# Changes to a minibinder against an M24 family metallopeptidase

The starting design is a 68-residue minibinder that lays its first helix across an M24 family metallopeptidase from Actinomycetes and pairs its second strand with the target's N-terminal strand.

Target sequence: MIAEVFCLFGMHQTQHQVTIAVGDVHEDVERAAGVARASYDAGLKGLRANRKFDEVGEEMLEPVLAAGGWMRGPQIHGLNPLVPIARIPMNFGQLDHIERYPDLPGSVPAVDSDMIPEPGMTFAFEPSCGFGNRAVTIGGTVIVGDDGPAELNPYTAQLLRAG

Starting design: ARVELELPGEDDDDIRKAKPVLIRVIREIYRSARALNDDPDDRAVIRVRVRFGDTPVSVKVVGVSDDD

Predicted complex (target, then binder):
């Protein structure tokens, strides 16, 4: 199960991405979880008030590319609904059964890629990794702080297990 | 926080087993988002999109409360 959960209080938006494994899963799911976590960790290390948003996105992309995986969407985006800030080309070219998804974009253009995060800004981390037709997405909301991002919910930044 | 969820296909064993974990995820997210919001009159809007493999599943969050 992959779930995307949004919680909105007026203009304040949070977003979390989870994958729930039920029982034993294919080894590609376990591998994808590790790669997605490495991407998430790169985001935690790289997101700072004095760094360009684009550079953080590239650092989060690297573990997925190095593993030869595909991705469903951006690794990081802003949570201001009036200003869509997103980075990272989607790589659907390695997706098995791509013909089932005729409307998938080849890439998503970066919006405001030169933006420098400020303390108190919120972002969604939603790194994904797929192999064949199996994928994991993880992540959640982070808040830019003095010592890097504060995780709103570390619980969602992992492959979750049921059964 | 109390979460009530309509999750179609609960006759499927995998969907039924995943539901308690999904409820916990929604509860944790609501709790954290509530702690950041200082306006007691604001109501939460929770939107959940779910997929099993490549199959989308329609999900309805029936109720979310501050109870517990």
């Amino acid at each position: 199960m992959i779930a995307e959960v949004f919680c909105l209080f007026g203009m304040h938006q949070t977003q979390h991405q989870v994958t729930i494994a039920v029982g034993d899963v294919h080894e590609d799911v376990e591998r994808a979880a590790g790669v997605a976590r490495a991407s998430y960790d790169a985001g935690l290390k790289g997101l700072r008030a004095n760094r360009k948003f684009d550079e953080v996105g590239e650092e989060m992309l690297e573990p997925v590319l190095a593993a030869g995986g595909w991705m469903r969407g951006p690794q990081i985006h802003g949570l201001n609904p009036l200003v869509p800030i997103a980075r990272i080309p989607m790589n659907f070219g390695q997706l098995d059964h791509i013909e089932r998804y005729p409307d998938l974009p080849g890439s998503v253009p970066a919006v405001d890629s030169d933006m420098i995060p400020e303390p108190g800004m919120t972002f969604a981390f939603e790194p994904s990794c797929g192999f064949g037709n199996r994928a994991v997405t993880i992540g959640g909301t982070v808040i830019v702080g003095d010592d890097g991002p504060a995780e709103l919910n570390p619980y969602t930044a992992q492959l979750l297990r049921a059964g | 926080a109390r979460v009530e969820l309509e999750l179609p296909g609960e006759d499927d064993d995998d969907i039924r087993k995943a539901k308690p974990v999904l409820i916990r995820v929604i509860r944790e997210i609501y709790r954290s988002a509530r702690a950041l919001n200082d306006d007691p009159d604001d109501r939460a809007v929770i939107r959940v999109r779910v997929r099993f493999g490549d199959t989308p599943v329609s999900v309805k969050v029936v109720g979310v409360s501050d109870d517990d």

All structures and binding effects here are model predictions, and experiments might show something different. Each candidate changes binder residues in the parent sequence, the best design so far, and is compared with it.

## N37Y

Binder N37, in the loop after the helix, rests against target F9. With tyrosine there, predicted binding is unchanged. The ring also reaches target H12 and T14, to no apparent benefit.

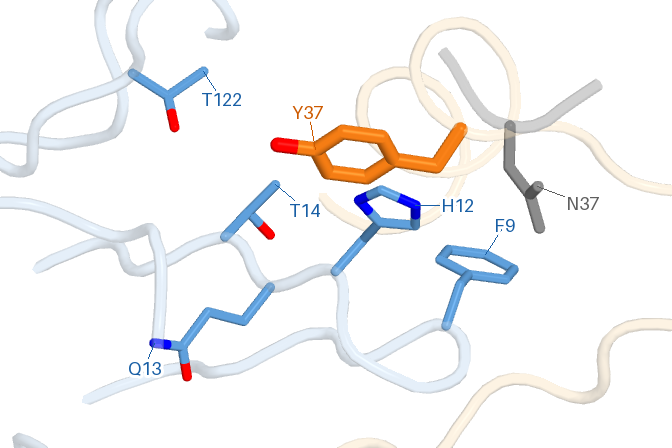
N37Y near target F9, H12 and T14, with the old side chain gray, the new one orange and target residues blue. These views use one predicted model apiece and draw its polar contacts as dashes; only those that persist from model to model count as bonds in the text.

## D42Y

D42, another loop residue, only grazes target F9 and G10. The change is predicted to be harmless, with no gain, although tyrosine settles against F9.

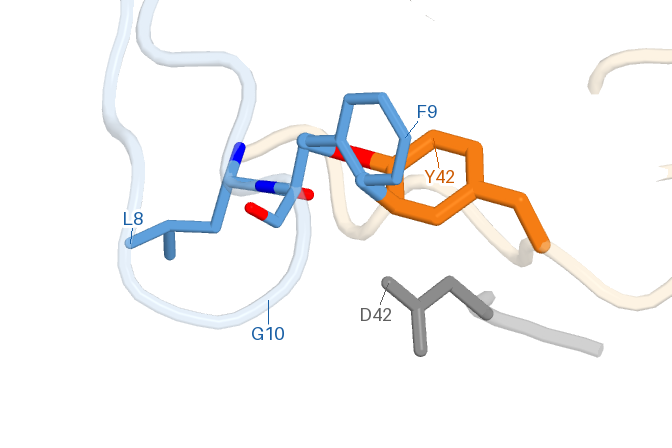
D42Y with target L8, F9 and G10.

## D14P+F52S

Helix residue D14 touches target V22, and loop residue F52 touches target M1. Together the changes leave predicted binding where it was. Both contacts fade, and binder S32 loses its hydrogen bond to the target L152 backbone, suggesting that none of these is essential.

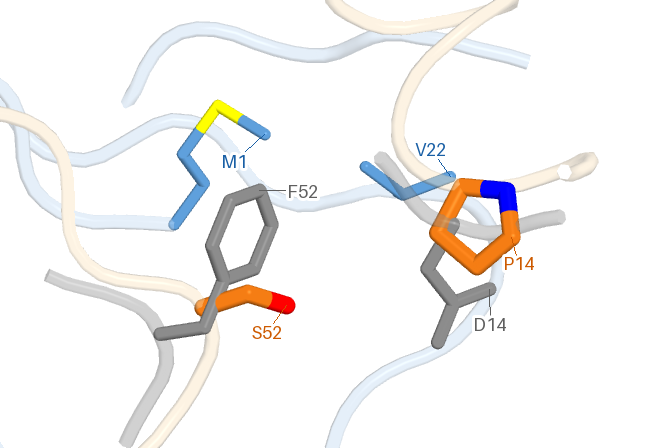
D14P+F52S with target M1 and V22.

## V25K+R47I

V25 sits on the helix against target V18, while R47 forms a backbone hydrogen bond with target F6. This candidate comes out level in the prediction. Lysine trades V18 for target L160 and a hydrogen bond to the target Y155 backbone, perhaps an even exchange. Isoleucine keeps the strand pairing.

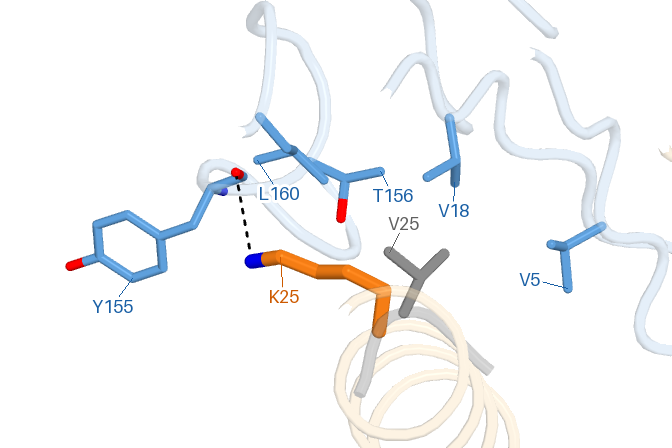
V25K with target V18, Y155 and L160.

## R51D

R51 pairs with the target I2 backbone and puts its positive charge near target R72. Aspartate has no predicted effect. The pairing stays and the like-charge encounter disappears, so that repulsion probably costs little.

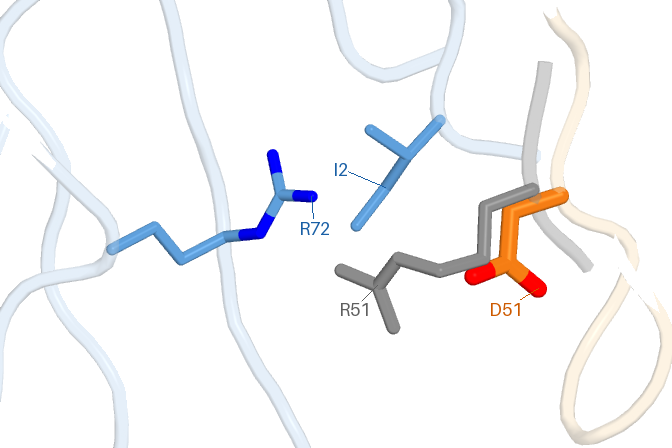
R51D with target I2 and R72.

## D14W

D14 meets target V22. Swapping in tryptophan leaves predicted binding unchanged. The large ring also touches target M1, but extra bulk here seems to earn nothing.

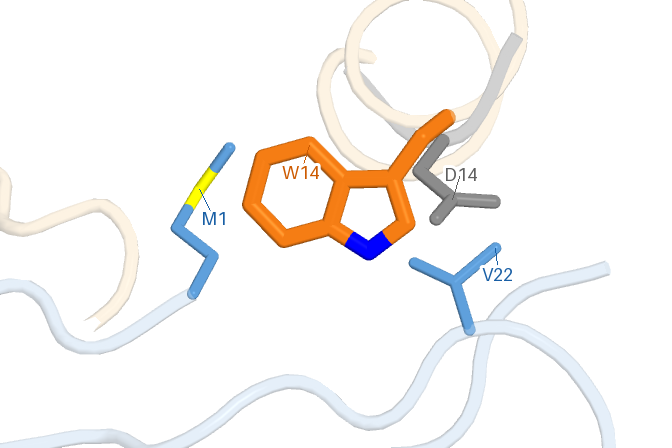
D14W with target M1 and V22.

## L22M+R47H

Helix residue L22 brushes target M1, A3 and I20, and R47 pairs with target F6. The combination is predicted to be neutral. Methionine fits more closely against those residues and histidine leans on F6, so closer contact does not guarantee a gain.

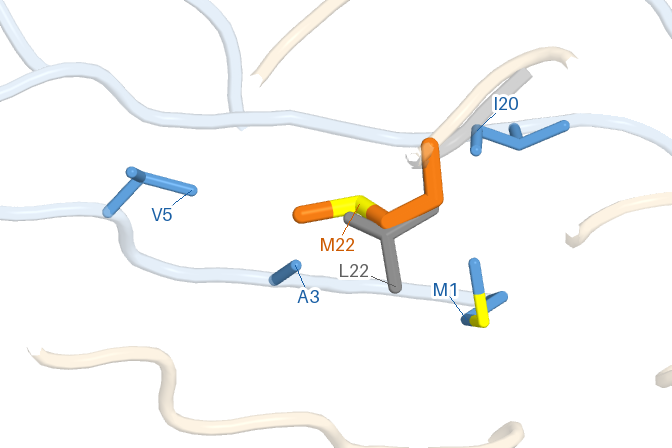
L22M with target M1, A3 and I20.

## R43E

Loop residue R43 has only glancing contact with target L8 and F9. Reversing its charge is predicted to be harmless. Glutamate stays just as peripheral, which likely explains the indifference.

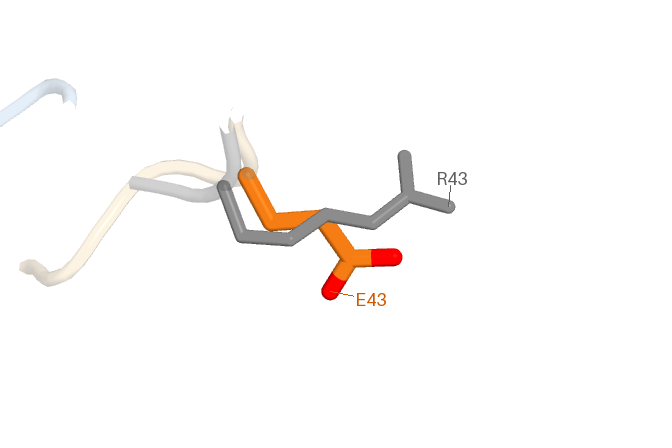
R43E, with no target residue close enough to be drawn.

## R49E

R49 makes both a backbone hydrogen bond and a salt bridge with target E4. Predicted binding is unchanged with glutamate. The backbone bond survives even with like charges side by side, suggesting that the pairing matters more than the salt bridge.

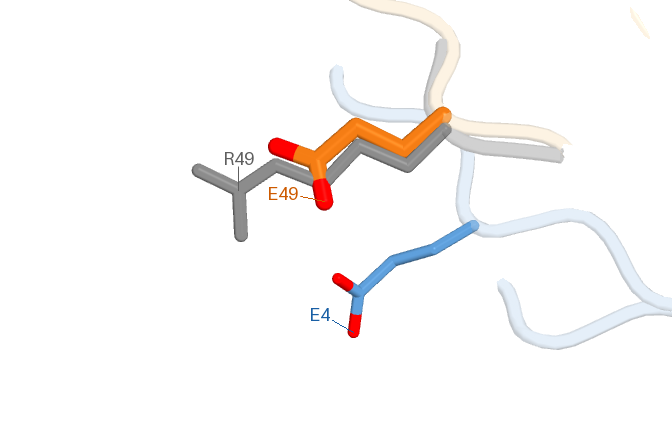
R49E with target E4.

## D14S

Here D14, against target V22, becomes a small serine. The prediction shows no real difference. Serine keeps the contact, and with proline and tryptophan also tolerated, this position looks permissive.

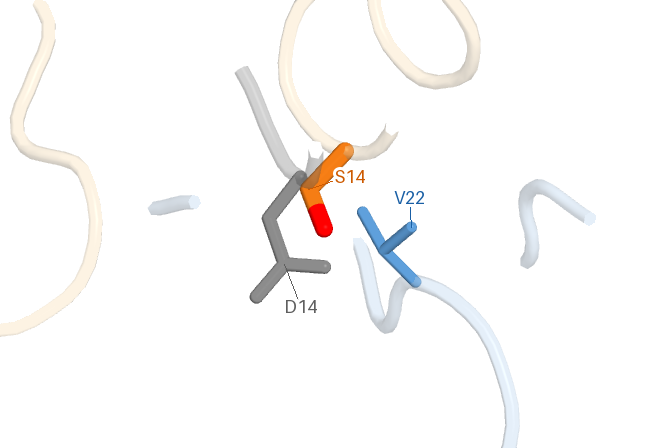
D14S with target V22.

## A18Q+R49L

Helix residue A18 touches target M1, and R49 is paired and salt-bridged with target E4. The candidate ties with the parent sequence in the prediction. Glutamine hydrogen-bonds to the M1 backbone and reaches target I20 and V22. Leucine keeps the pairing and lies against target E4 and F6, so the salt bridge again appears dispensable.

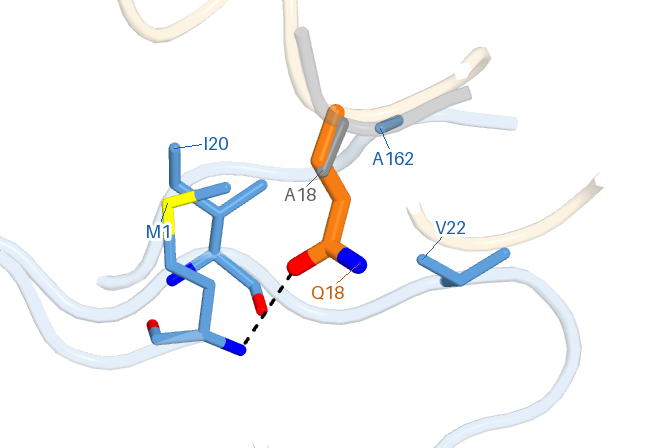
A18Q with target M1, I20 and V22.

## E28R

E28, on the helix, only skims target N153 and Y155. Arginine is predicted to strengthen binding. It lies against Y155, plausibly because its long chain and flat, positive tip suit an aromatic ring better than a carboxylate does. E28R enters the parent sequence, which until now has been the starting design.

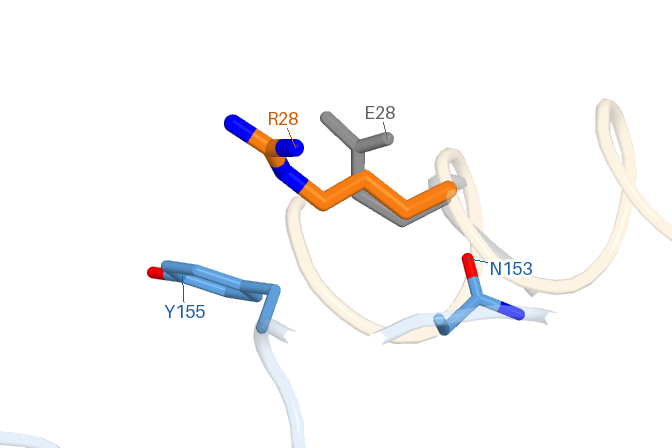
E28R with target N153 and Y155.

## D42I+F52M

D42 grazes target F9 and G10, while F52 rests on target M1. This candidate comes out ahead in the prediction. Isoleucine sits against F9, methionine keeps the M1 contact, and binder D54 gains a salt bridge with target R72.

A nonpolar neighbor may suit F9, but D42Y also reached it without a gain, so neither change can take the credit alone. Both are carried forward.

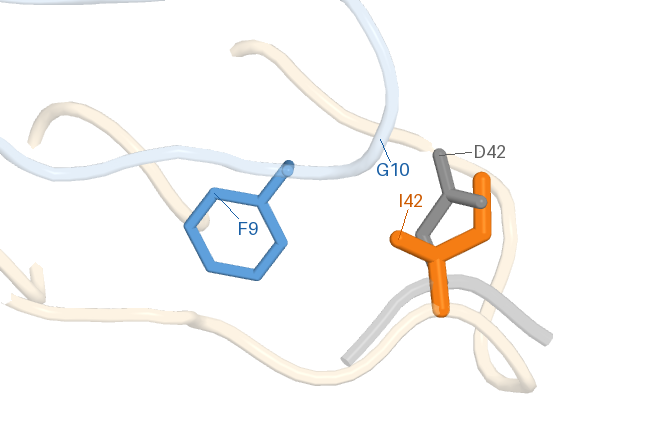
D42I with target F9 and G10.

## V45I+R47T

Strand residues V45 and R47 form backbone hydrogen bonds with target L8 and F6, respectively. The predicted effect is negative. Those bonds persist, but binder Y30, A33 and L36 lose contact with target F9, C7 and I143, respectively. The helix may have shifted, though which change is responsible is unclear.

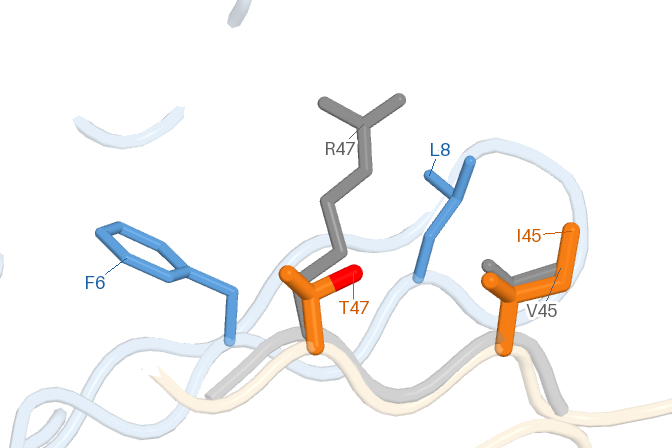
V45I+R47T with target F6 and L8.

## A33L+R51S

Helix residue A33 nestles against target C7 and F9. R51 pairs with and touches target I2, near target R72. Predicted binding is reduced.

Leucine adds target L152, and serine keeps only the backbone bond. Meanwhile, binder Y30 leaves target F9, L36 leaves target I143, and S32 loses a hydrogen bond that the parent sequence makes to target N153. Crowding by leucine is plausible, but this pair cannot establish it.

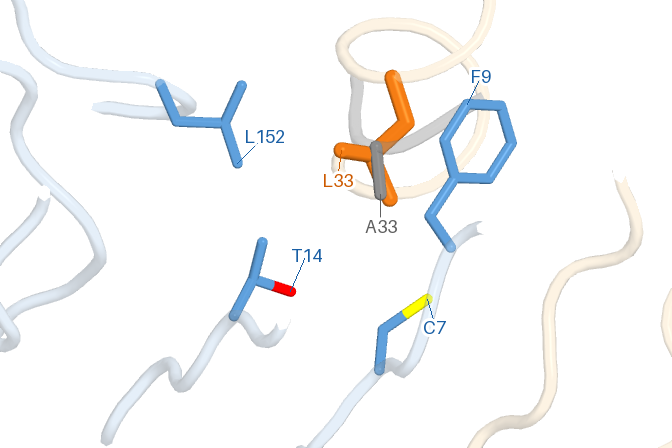
A33L with target C7, F9 and L152.

## K17E+R47T

Helix residue K17 touches target V22, and R47 pairs with target F6. The combination is predicted to weaken binding. Both interactions remain and threonine also leans on F6, but binder D54 loses its salt bridge to target R72. R47T has now appeared in two losing candidates, making it a suspect, though never alone.

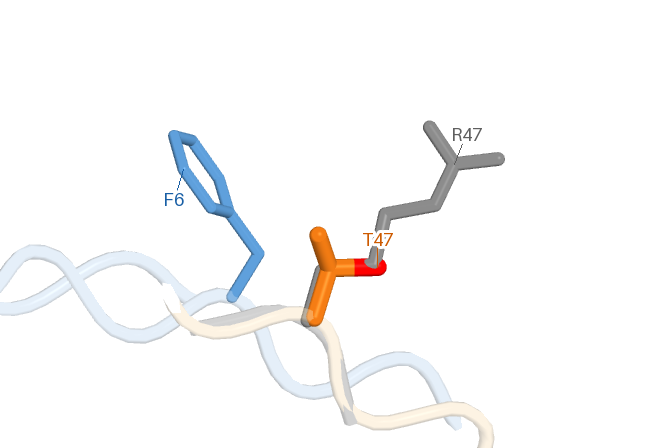
R47T with target F6.

## A33L

A33, against target C7 and F9, now changes by itself. Leucine is predicted to be harmful. It again reaches target L152 while the same Y30, S32 and L36 interactions disappear. A33L is thus enough to cause a loss, probably by wedging the end of the helix away from the target.

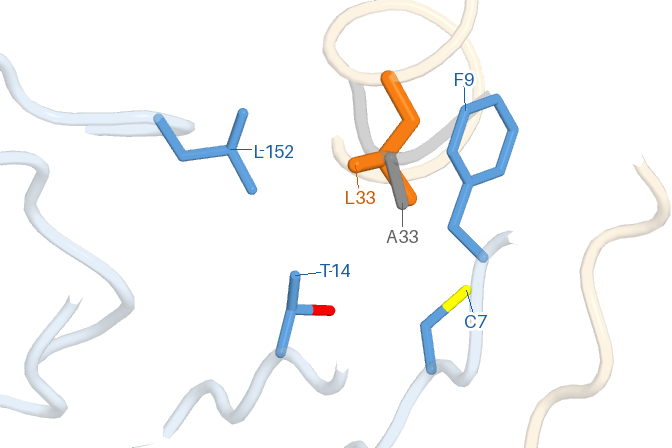
A33L with target C7, F9, T14 and L152.

## R47E

R47, paired with target F6, becomes glutamate. Predicted binding is unchanged. The backbone bond holds and the side chain touches F6. The salt bridge from binder D54 to target R72 is lost, so neither it nor a positive charge at binder position 47 appears necessary.

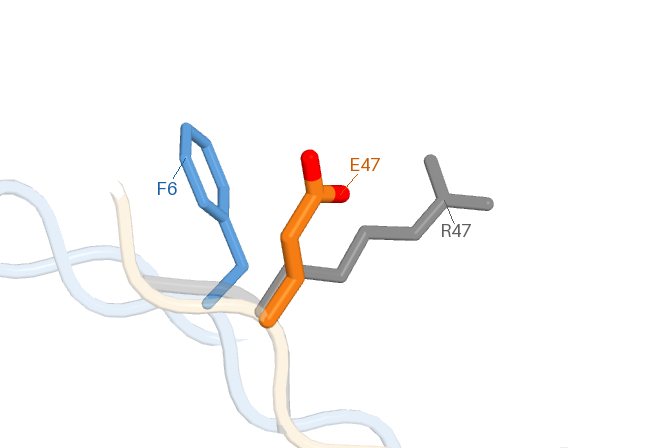
R47E with target F6.

## V50I

Strand residue V50 rests against target M1. Isoleucine is predicted to weaken binding sharply. It still touches M1, and binder D54 loses its salt bridge, but R47E shed that bridge harmlessly. The contacts do not explain so large a drop, though the extra methylene may simply not fit.

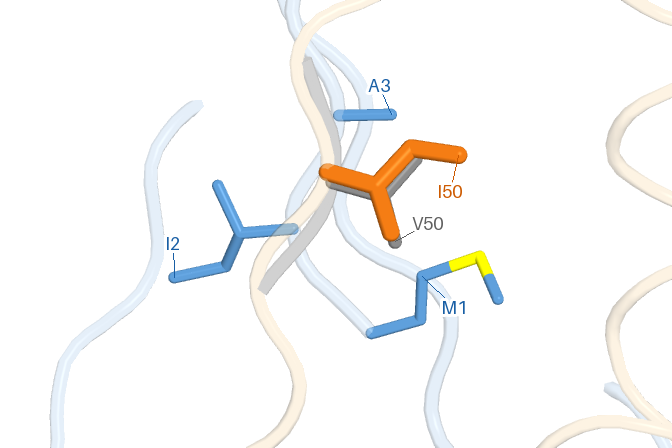
V50I with target M1, I2 and A3.

## What this target wants from a binder

The best design overall is E28R+D42I+F52M. It comes out far ahead of the start in the prediction, with a confidently modelled interface.

Final design: ARVELELPGEDDDDIRKAKPVLIRVIRRIYRSARALNDDPDIRAVIRVRVRMGDTPVSVKVVGVSDDD

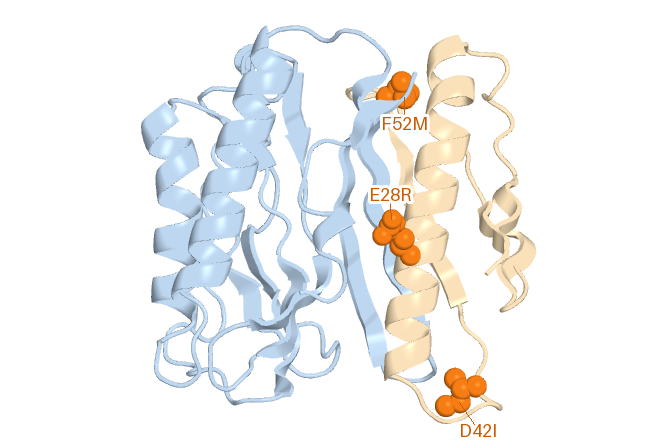
The final complex, with the target pale blue, the binder pale orange and side chains that differ from the start as orange spheres.

The predictions favor a strand whose backbone, at binder positions 45, 47, 49 and 51, pairs with target L8, F6, E4 and I2. Charge at 47, 49 and 51 matters little. Between them, nonpolar I46, V48 and V50 meet target C7, V5 and M1.

The helix supplies a largely hydrophobic face: binder V21 against target I20, L160 and A162, I26 and I29 against target V5, and L36 against target I143 and L152. These binder positions were not varied, so their role is inferred from contacts. Binder Y30, A33 and neighboring loop residues surround target F9.

The predictions also favor arginine at binder position 28, against target Y155, and the combination of I42 and M52. They favor keeping alanine at 33 and valine at 50, where the larger side chains tried are predicted to be harmful. V45I, K17E and R47T deserve caution, though each lost only as part of a pair.